Substitutions in an antibody Fv against an Acidovorax single-stranded DNA-binding protein

The target is a single-stranded DNA-binding protein from Acidovorax: MSAPAWGMPMFDVLLSGRLRGGAQLRTASNGSPFATFRLAAASKTGESLLCSCVSFSQSVIDVVKELGDGDSLAVSGEAAISTWHGQDGVARLGLDVTAYAVLSAYHVGRKRAPAATAASRAGAQQ

The starting Fv, with its VH and VL chains: VH: EVQLQQSGTVLARPGASVKMSCEASGYTSTSADIHWVKQRPGQGLEWIGAIDLSDGDASYIQKFKGKAKLTAVTSTTSVYMELSSLTNEDSAVYYCTLDEDMNLLEYWGQGTLVTVSA VL: EIVLTQSPVTLSVTPGDSVSLSCRASRDVHMVLHWFQQTSHESPRLLIKYVDELESGIPSRFSGSGSGTDFTLSINSVETEDFGMYFCQQGFSHLPTFGGGTKLEIK

The two are predicted to dock like this:
């Protein structure tokens, strides 16, 4: 055996998902900024993995402050697994994430209009 | 102003079930959750589970799996918790709380007292 | 599950004393640590969110500090309405947990 009593293991992740709610921007008493936010990471089957995220990285903070509910975000960071149970008794997994960097971010609206350019002004008037 | 109104005191016998309500108003978040917390007399706060107000998805800690059932009414802001197979250990005050952030249990209902006695 | 250990379990003081209450987490909760007050026969009330941010309507004699796994709630000049239970709560994990509480009682 010799397995010691350890805390929950941490591991590196690359995560992509949609924001649930907006990011909350905070300042610690020492003046350091941080952000908290939640991601719903979708699988191929449409099931969601819930990720509770915090970041002290200015590059992450600068991006998430411009995002809102339902916007797309991909981050790299460190995670620990947390578990809970649904009414069906099946264990479900979530991630407790410290985000270090943004890999991509997009605003997601009801319907995205095509980008208009000066050369295609007539087309942008659809 | 956020307000949470809970249903009144329940007296029950062992083996019965009880259903209590929590009605939340005044919040604006599209991703709000209602959390439920148990407190036995003279004891601390024990998290039971939460329900997502947007889709009714519920989650529970292992201890309350099969004991508690959370439901939400899609046409209102009402959430219900049903406790089944009651024992003396279920005698407690049960609070609902509103979370509009990442597990910040900011606003609390007044509590529902459940007393289980033979 | 993240375990929060509060100390002392009971703290007996005279009104006017200044006190500090401790909350220690089993692992880093990354500033997602909140403090609640519960006086007799009432619901818990949020005092401080995210370690040191005072909730609206809470007197300035309450303050919070800490980082990582060690957090402190301070009450400068305890008033008679402050006696009761104090709980810390972490929200970093999907499974929020509470500390066991510190009872602040009159000496």
């Amino acid at each position: 055996m010799s397995a010691p009593a350890w805390g929950m293991p941490m591991f590196d992740v690359l995560l992509s998902g949609r924001l649930r709610g907006g990011a909350q921007l905070r300042t610690a008493s020492n003046g350091s900024p941080f952000a908290t936010f939640r991601l719903a990471a979708a699988s191929k089957t449409g099931e969601s993995l819930l990720c509770s995220c915090v970041s002290f990285s200015q590059s992450v903070i600068d991006v998430v402050k411009e995002l809102g509910d339902g916007d797309s975000l991909a981050v790299s960071g460190e995670a620990a697994i947390s578990t809970w149970h649904g009414q069906d008794g099946v264990a479900r997994l979530g991630l407790d994430v410290t985000a270090y960097a943004v890999l991509s971010a997009y605003h997601v609206g009801r319907k995205r209009a095509p980008a208009a350019t000066a050369a295609s002004r007539a087309g942008a008037q659809q | 102003e956020v307000q949470l109104q809970q249903s009144g005191t329940v007296l029950a016998r062992p083996g019965a079930s009880v259903k209590m309500s929590c009605e939340a108003s005044g919040y604006t978040s599209t991703s709000a959750d209602i959390h439920w917390v148990k407190q036995r007399p003279g004891q601390g706060l024990e998290w039971i589970g939460a329900i997502d107000l947007s889709d009714g998805d519920a989650s529970y800690i292992q201890k309350f799996k099969g004991k508690a059932k959370l439901t939400a009414v899609t046409s209102t802001t009402s959430v219900y918790m049903e406790l089944s197979s009651l024992t003396n250990e279920d005698s407690a005050v049960y609070y609902c709380t509103l979370d509009e952030d990442m597990n910040l249990l900011e606003y609390w209902g007044q509590g529902t007292l459940v007393t289980v006695s033979a | 599950e993240i375990v929060l250990t509060q100390s002392p379990v009971t703290l007996s003081v005279t009104p006017g004393d200044s006190v500090s209450l401790s909350c220690r987490a089993s692992r880093d909760v990354h500033m997602v640590l909140h403090w609640f007050q519960q006086t007799s026969h009432e619901s818990p009330r949020l005092l401080i969110k995210y370690v040191d941010e005072l909730e609206s309507g809470i007197p300035s004699r309450f303050s919070g500090s800490g980082s990582g796994t060690d957090f402190t709630l301070s009450i400068n000049s305890v008033e008679t309405e402050d006696f009761g239970m104090y709980f810390c709560q972490q929200g970093f994990s999907h499974l929020p947990t509470f500390g066991g509480g510190t009872k602040l009682e009159i000496k």

The site lies mostly on target strands, with a few adjoining loops. It offers basic side chains (Arg20, Arg26, Arg38), hydrophobic ones (Phe34, Leu50, Val54, Phe56, Trp84) and the acidic Asp96. All structures and binding outcomes here are in silico predictions, not measurements.

Numbering runs sequentially along each chain, without an antibody scheme. Binder residues are marked VH or VL, and unmarked residues belong to the target. Each variant is built on and compared with the parent, the best design up to that point.

Variant 1. VL Tyr50Lys replaces a CDR-L2 ring that lies against Arg26 and Phe34. With this substitution, the binder is predicted to bind the target far less tightly. No reliable complex emerges, so there are no new contacts to inspect. A tyrosine suits both an aromatic neighbour and the flat end of an arginine, whereas lysine probably gives up that packing and brings positive charge near Arg26. The parent stays.

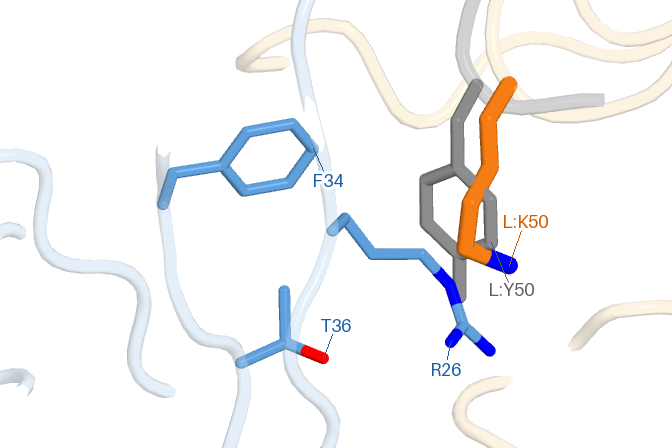
VL Tyr50Lys beside target Arg26, Phe34 and Thr36, with the old side chain in gray, the new one in orange and target residues in blue. The close-ups each come from a single predicted structure, whose polar contacts are dashed; the text goes by what most predictions agree on, which may be fewer bonds.

Variant 2. VL Ser93His changes a CDR-L3 serine that hydrogen bonds to Asp96. The predicted consequence is preserved binding. Histidine makes the same hydrogen bond, which may be why the extra bulk matters little. Some contacts elsewhere drop out at no evident net cost, including the VH Asp33 salt bridge to Arg38. The substitution is not kept.

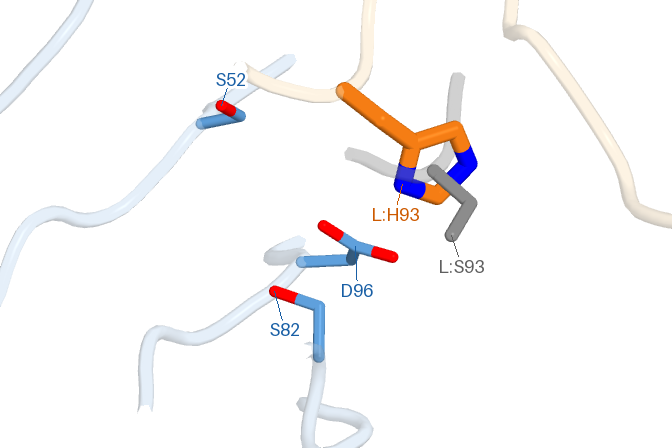
VL Ser93His with target Ser52, Ser82 and Asp96.

Variant 3. VL Ser93Gly/His94Tyr alters that serine and its neighbour. VL His94 sits among Leu50, Ser52, Trp84 and nearby residues, hydrogen bonding to Ser52 and the Leu50 backbone, and through its own backbone to Asp96. Here the pair keeps modelled binding steady. Glycine only grazes Asp96, but tyrosine retains the Leu50 and Trp84 packing and the backbone bond, while VH Asn103 gains a hydrogen bond to Arg38. The lost side-chain bonds seem dispensable or compensated. The parent is unchanged.

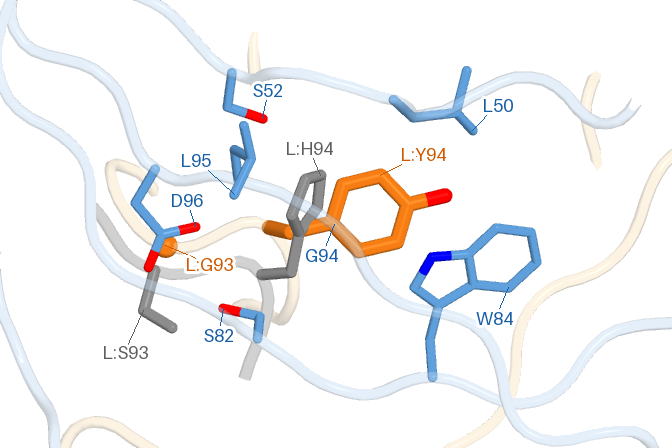
VL Ser93Gly/His94Tyr with target Leu50, Ser52, Ser82, Trp84 and Asp96.

Variant 4. VL Asp52Glu lengthens a CDR-L2 acid that rests on Ser29 and hydrogen bonds to its side chain and backbone. With glutamate, the binder appears to bind more tightly in the prediction. Those bonds survive, and the residue now also packs against Ala28. The extra methylene plausibly adds contact while still letting the carboxylate reach Ser29. This variant becomes the parent.

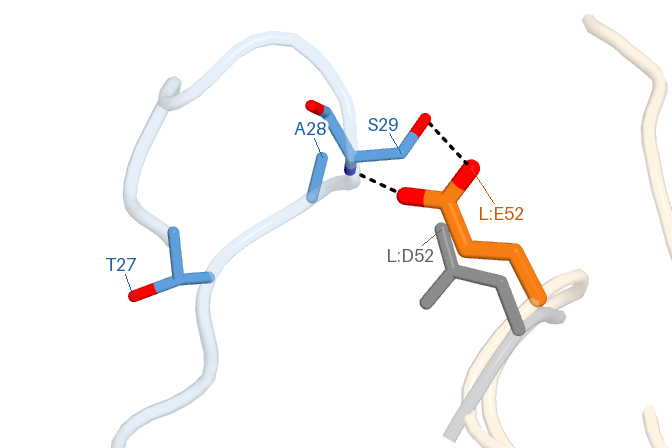
VL Asp52Glu with target Thr27, Ala28 and Ser29.

Variant 5. VH Met102Phe swaps a CDR-H3 methionine nestled against Thr36, Ser52 and Cys53. The computed consequence is essentially unchanged binding. The ring keeps Thr36 and Ser52, leaves Cys53, and reaches Phe37, Arg38 and Val54. This patch seems to accept either large hydrophobic side chain, and a wider spread of contacts brings no clear gain. Methionine stays.

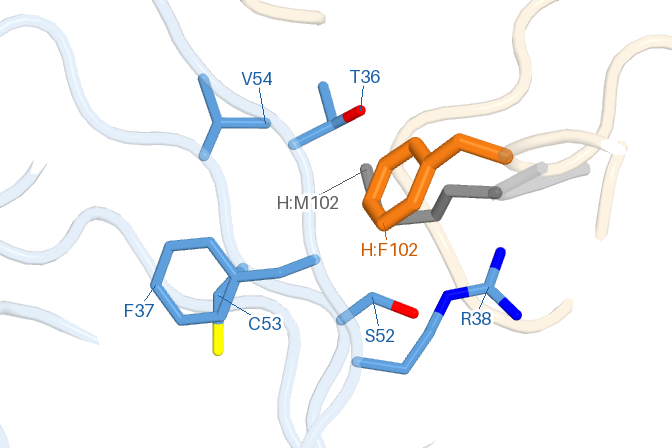
VH Met102Phe with target Thr36, Phe37, Arg38, Ser52, Cys53 and Val54.

Variant 6. VH Ser59Pro/VL Glu52Asp changes a CDR-H2 serine that touches Trp84 and shortens the acid on Ala28 and Ser29 again. Here the combination holds predicted binding about level. The aspartate loses Ala28, while the proline moves to Gln87, with packing and a backbone hydrogen bond, and neighbouring VH framework contacts reshuffle around Trp84 and His85. Since glutamate was favored by itself, the VH change may be offsetting the reversion, but it is not tested alone. Neither is kept.

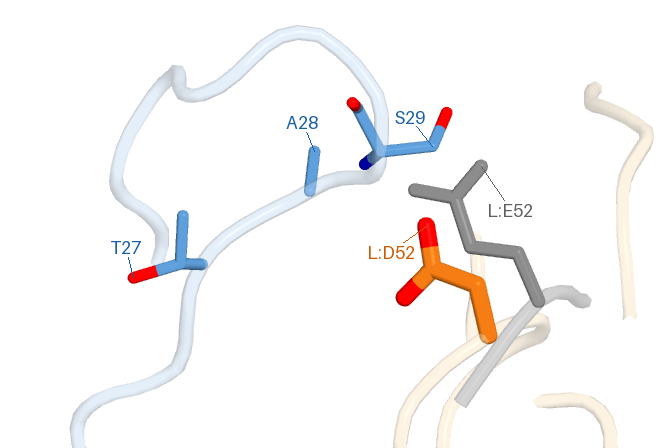
VL Glu52Asp with target Thr27, Ala28 and Ser29.

Variant 7. VH Ala58Ser/VL Glu53Asp changes a CDR-H2 alanine lying against Gln87 and a CDR-L2 glutamate that forms a salt bridge with Arg26. With both, the binder is expected to bind less tightly. The serine hydrogen bonds to Gln87, but the aspartate no longer pairs with Arg26. VL Met31 also loses Phe34, and VL Glu52 loses its bond to the Ser29 backbone. An acid too short to reach Arg26 is a likely explanation, though the serine could contribute. The parent stands.

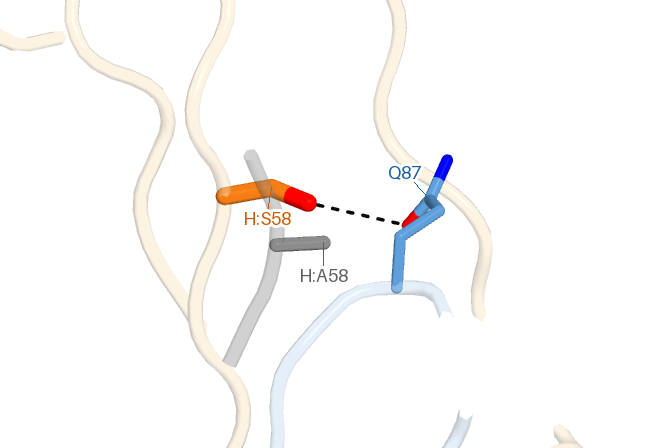
VH Ala58Ser with target Gln87.

Variant 8. VL Lys49Gln neutralizes a framework lysine whose positive charge sits close to Arg26. The predicted consequence is binding much like the parent's. Glutamine removes the like-charge pairing and hydrogen bonds to Arg26, which looks attractive on paper. Perhaps the nearby acids, VL Glu53 and VH Asp101, already soften the repulsion. Lysine is retained.

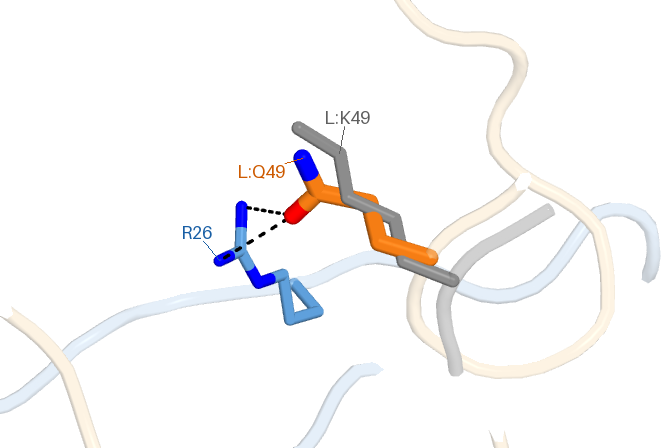
VL Lys49Gln with target Arg26.

Variant 9. VH Gly56His/VL Ser93Arg enlarges a CDR-H2 glycine that skims Gln87 and a serine that, in this parent, only brushes Ser82 and Asp96. Here the pair sharply lowers predicted binding. The complex cannot be modelled with confidence, so the cause is uncertain. Glycine may allow a loop shape that histidine cannot adopt, or arginine may be too long for a position that tolerated histidine and glycine. Both are dropped.

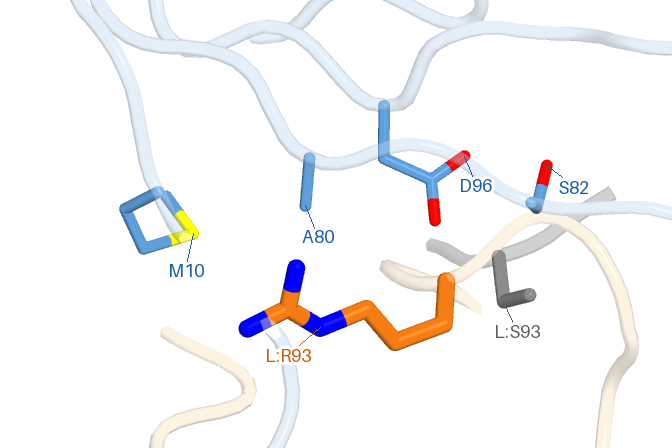
VL Ser93Arg with target Met10, Ala80, Ser82 and Asp96.

Variant 10. VH Ser31Ala/VL Leu95Pro changes a CDR-H1 serine that packs against Arg20 and bonds to it through the backbone, plus a CDR-L3 leucine in marginal contact with Thr83. With these substitutions, the binder is predicted to bind far more tightly. Alanine stays against Arg20, and its backbone now bonds to Arg38. Proline hardly touches Thr83 and Trp84, but next door the VL His94 backbone switches its hydrogen bond from Asp96 to Ser82. Proline may hold CDR-L3 in a favorable shape, although such modest contact changes do not fully explain the gain, and neither substitution can be credited alone. Both enter the parent.

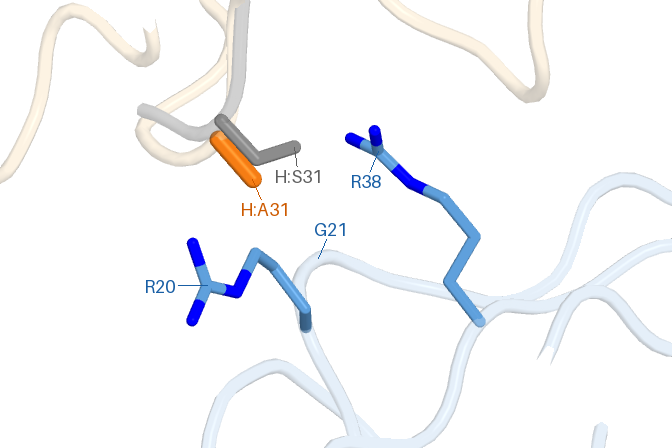
VH Ser31Ala with target Arg20, Gly21 and Arg38.

Variant 11. VH Asp55Asn removes a CDR-H2 charge at the fringe of Arg20. The modelled consequence is preserved binding. Asparagine makes no lasting target contact, and the VH Asp57 salt bridge to Arg92 disappears as well. These peripheral charge interactions apparently add little. The parent remains.

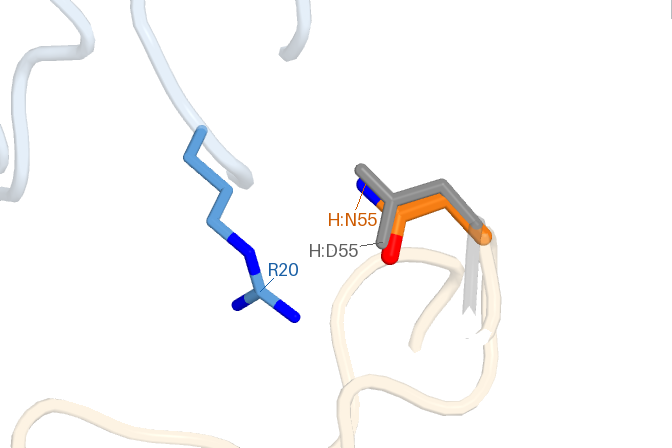
VH Asp55Asn with target Arg20.

Variant 12. VL Arg27Ser shortens a CDR-L1 arginine that forms a salt bridge with Asp96 in the current parent. Here the substitution lowers expected binding. Serine has no steady contact with the target, and hydrogen bonds vanish from VL His30 to Thr98, VL His94 to Ser82 and VH Ala31 to Arg38. The long, positive side chain probably both complements Asp96 and helps seat the surrounding loops. Arginine stays.

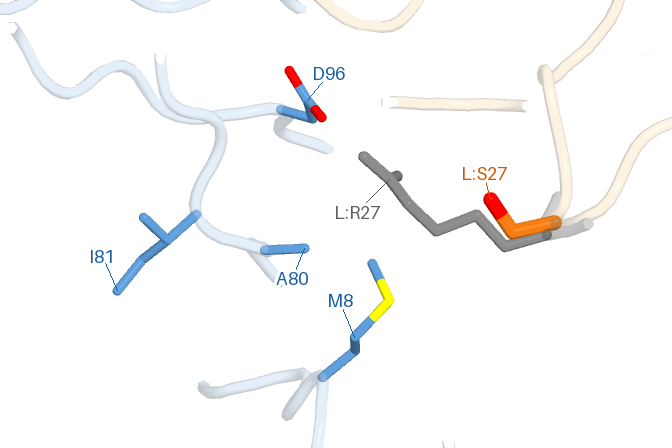
VL Arg27Ser with target Met8, Ala80, Ile81 and Asp96.

Variant 13. VL His94Ile replaces the ring that packs against Leu50 and Trp84, at a position whose backbone now bonds to Ser82. With isoleucine, the binder appears in the model to bind much less tightly. It still touches Leu50 and Trp84, but the backbone bond is gone. Tyrosine was tolerated in variant 3, albeit beside glycine and in an earlier parent, and it kept a backbone bond. A flat ring may therefore fit where a beta-branched side chain displaces the main chain. Histidine is retained.

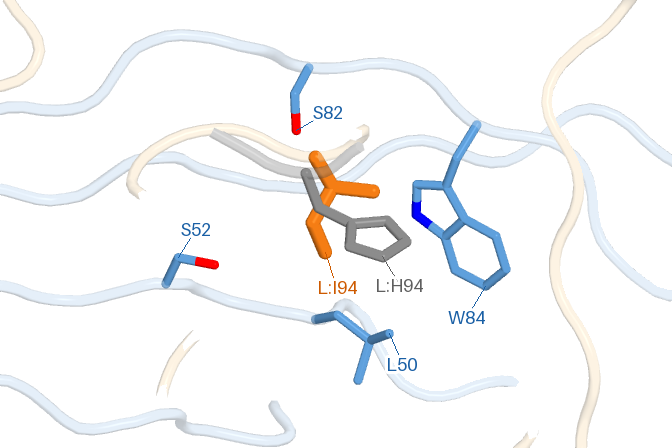
VL His94Ile with target Leu50, Ser52, Ser82 and Trp84.

Variant 14. VH Asp101Glu extends a CDR-H3 acid that touches Gln24, pairs with Arg26 and hydrogen bonds to Thr36, with its backbone bonded to Arg38. The predicted consequence is strengthened binding. Glutamate gives up Thr36 and keeps the rest, while VH Ala32 gains a backbone bond to Arg20 and VL Glu53 packs against Arg26. The added length may let the salt bridge form while the neighbouring loops settle more comfortably. This variant becomes the parent.

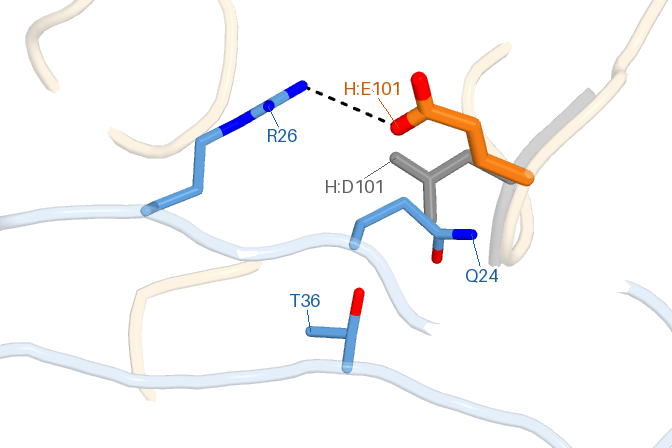
VH Asp101Glu with target Gln24, Arg26 and Thr36.

Variant 15. VH Asp33Gly/Asp57Glu changes a CDR-H1 acid that bridges Arg20 and Arg38, and a CDR-H2 acid only loosely near Gln87 and Arg92. Here the pair reduces computed binding. Glycine has no stable target contact, and glutamate merely grazes Gln87. Backbone bonds to Arg20 and Arg38 are also lost, and a new VH Asp55 salt bridge to Arg20 does not make up the difference. Removing the acid between the arginines is the likelier cause, though it is not isolated. The parent stays.

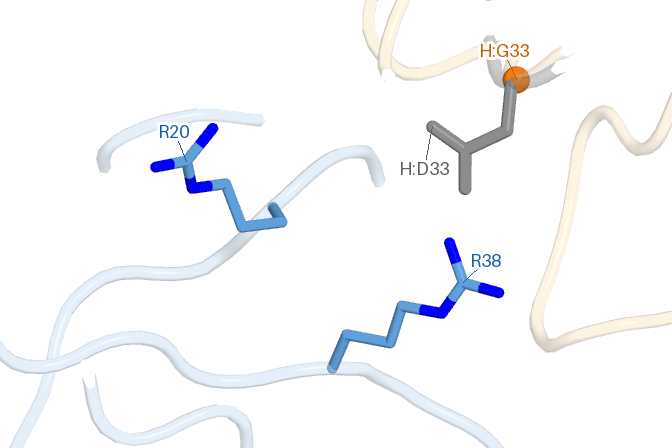
VH Asp33Gly with target Arg20 and Arg38.

The best design overall is variant 14, carrying VH Ser31Ala/Asp101Glu and VL Asp52Glu/Leu95Pro. It has a confidently modelled interface and is predicted to bind far better than the starting Fv.

Its sequence: VH: EVQLQQSGTVLARPGASVKMSCEASGYTSTAADIHWVKQRPGQGLEWIGAIDLSDGDASYIQKFKGKAKLTAVTSTTSVYMELSSLTNEDSAVYYCTLDEEMNLLEYWGQGTLVTVSA VL: EIVLTQSPVTLSVTPGDSVSLSCRASRDVHMVLHWFQQTSHESPRLLIKYVEELESGIPSRFSGSGSGTDFTLSINSVETEDFGMYFCQQGFSHPPTFGGGTKLEIK

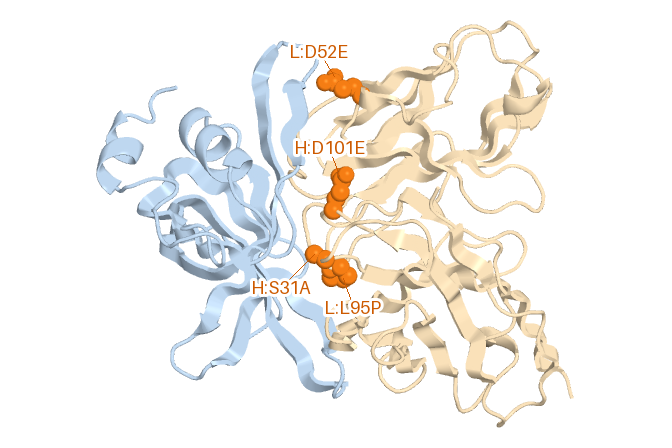
The whole final complex, with the target in pale blue, the binder in pale orange and the side chains that differ from the start as orange spheres.

For this target, the predictions favor acids that reach its arginines: glutamate at VH 101 and probably VL 53 for Arg26, and probably aspartate at VH 33 for Arg20 and Arg38. They also favor glutamate at VL 52 against Ala28 and Ser29, and arginine at VL 27 opposite Asp96.

For packing, they favor tyrosine at VL 50 against Arg26 and Phe34, and a ring at VL 94 against Leu50 and Trp84 with its backbone hydrogen bond intact. Methionine and phenylalanine both serve at VH 102. VH Ala31 and VL Pro95 are best taken together, since the large predicted gain belongs to the pair.

The changes to avoid are lysine at VL 50, isoleucine at VL 94, serine at VL 27, and VH His56 combined with VL Arg93. Shortening VL Glu53 or removing VH Asp33 also looks risky. Neutralizing VL Lys49 or VH Asp55 makes little predicted difference.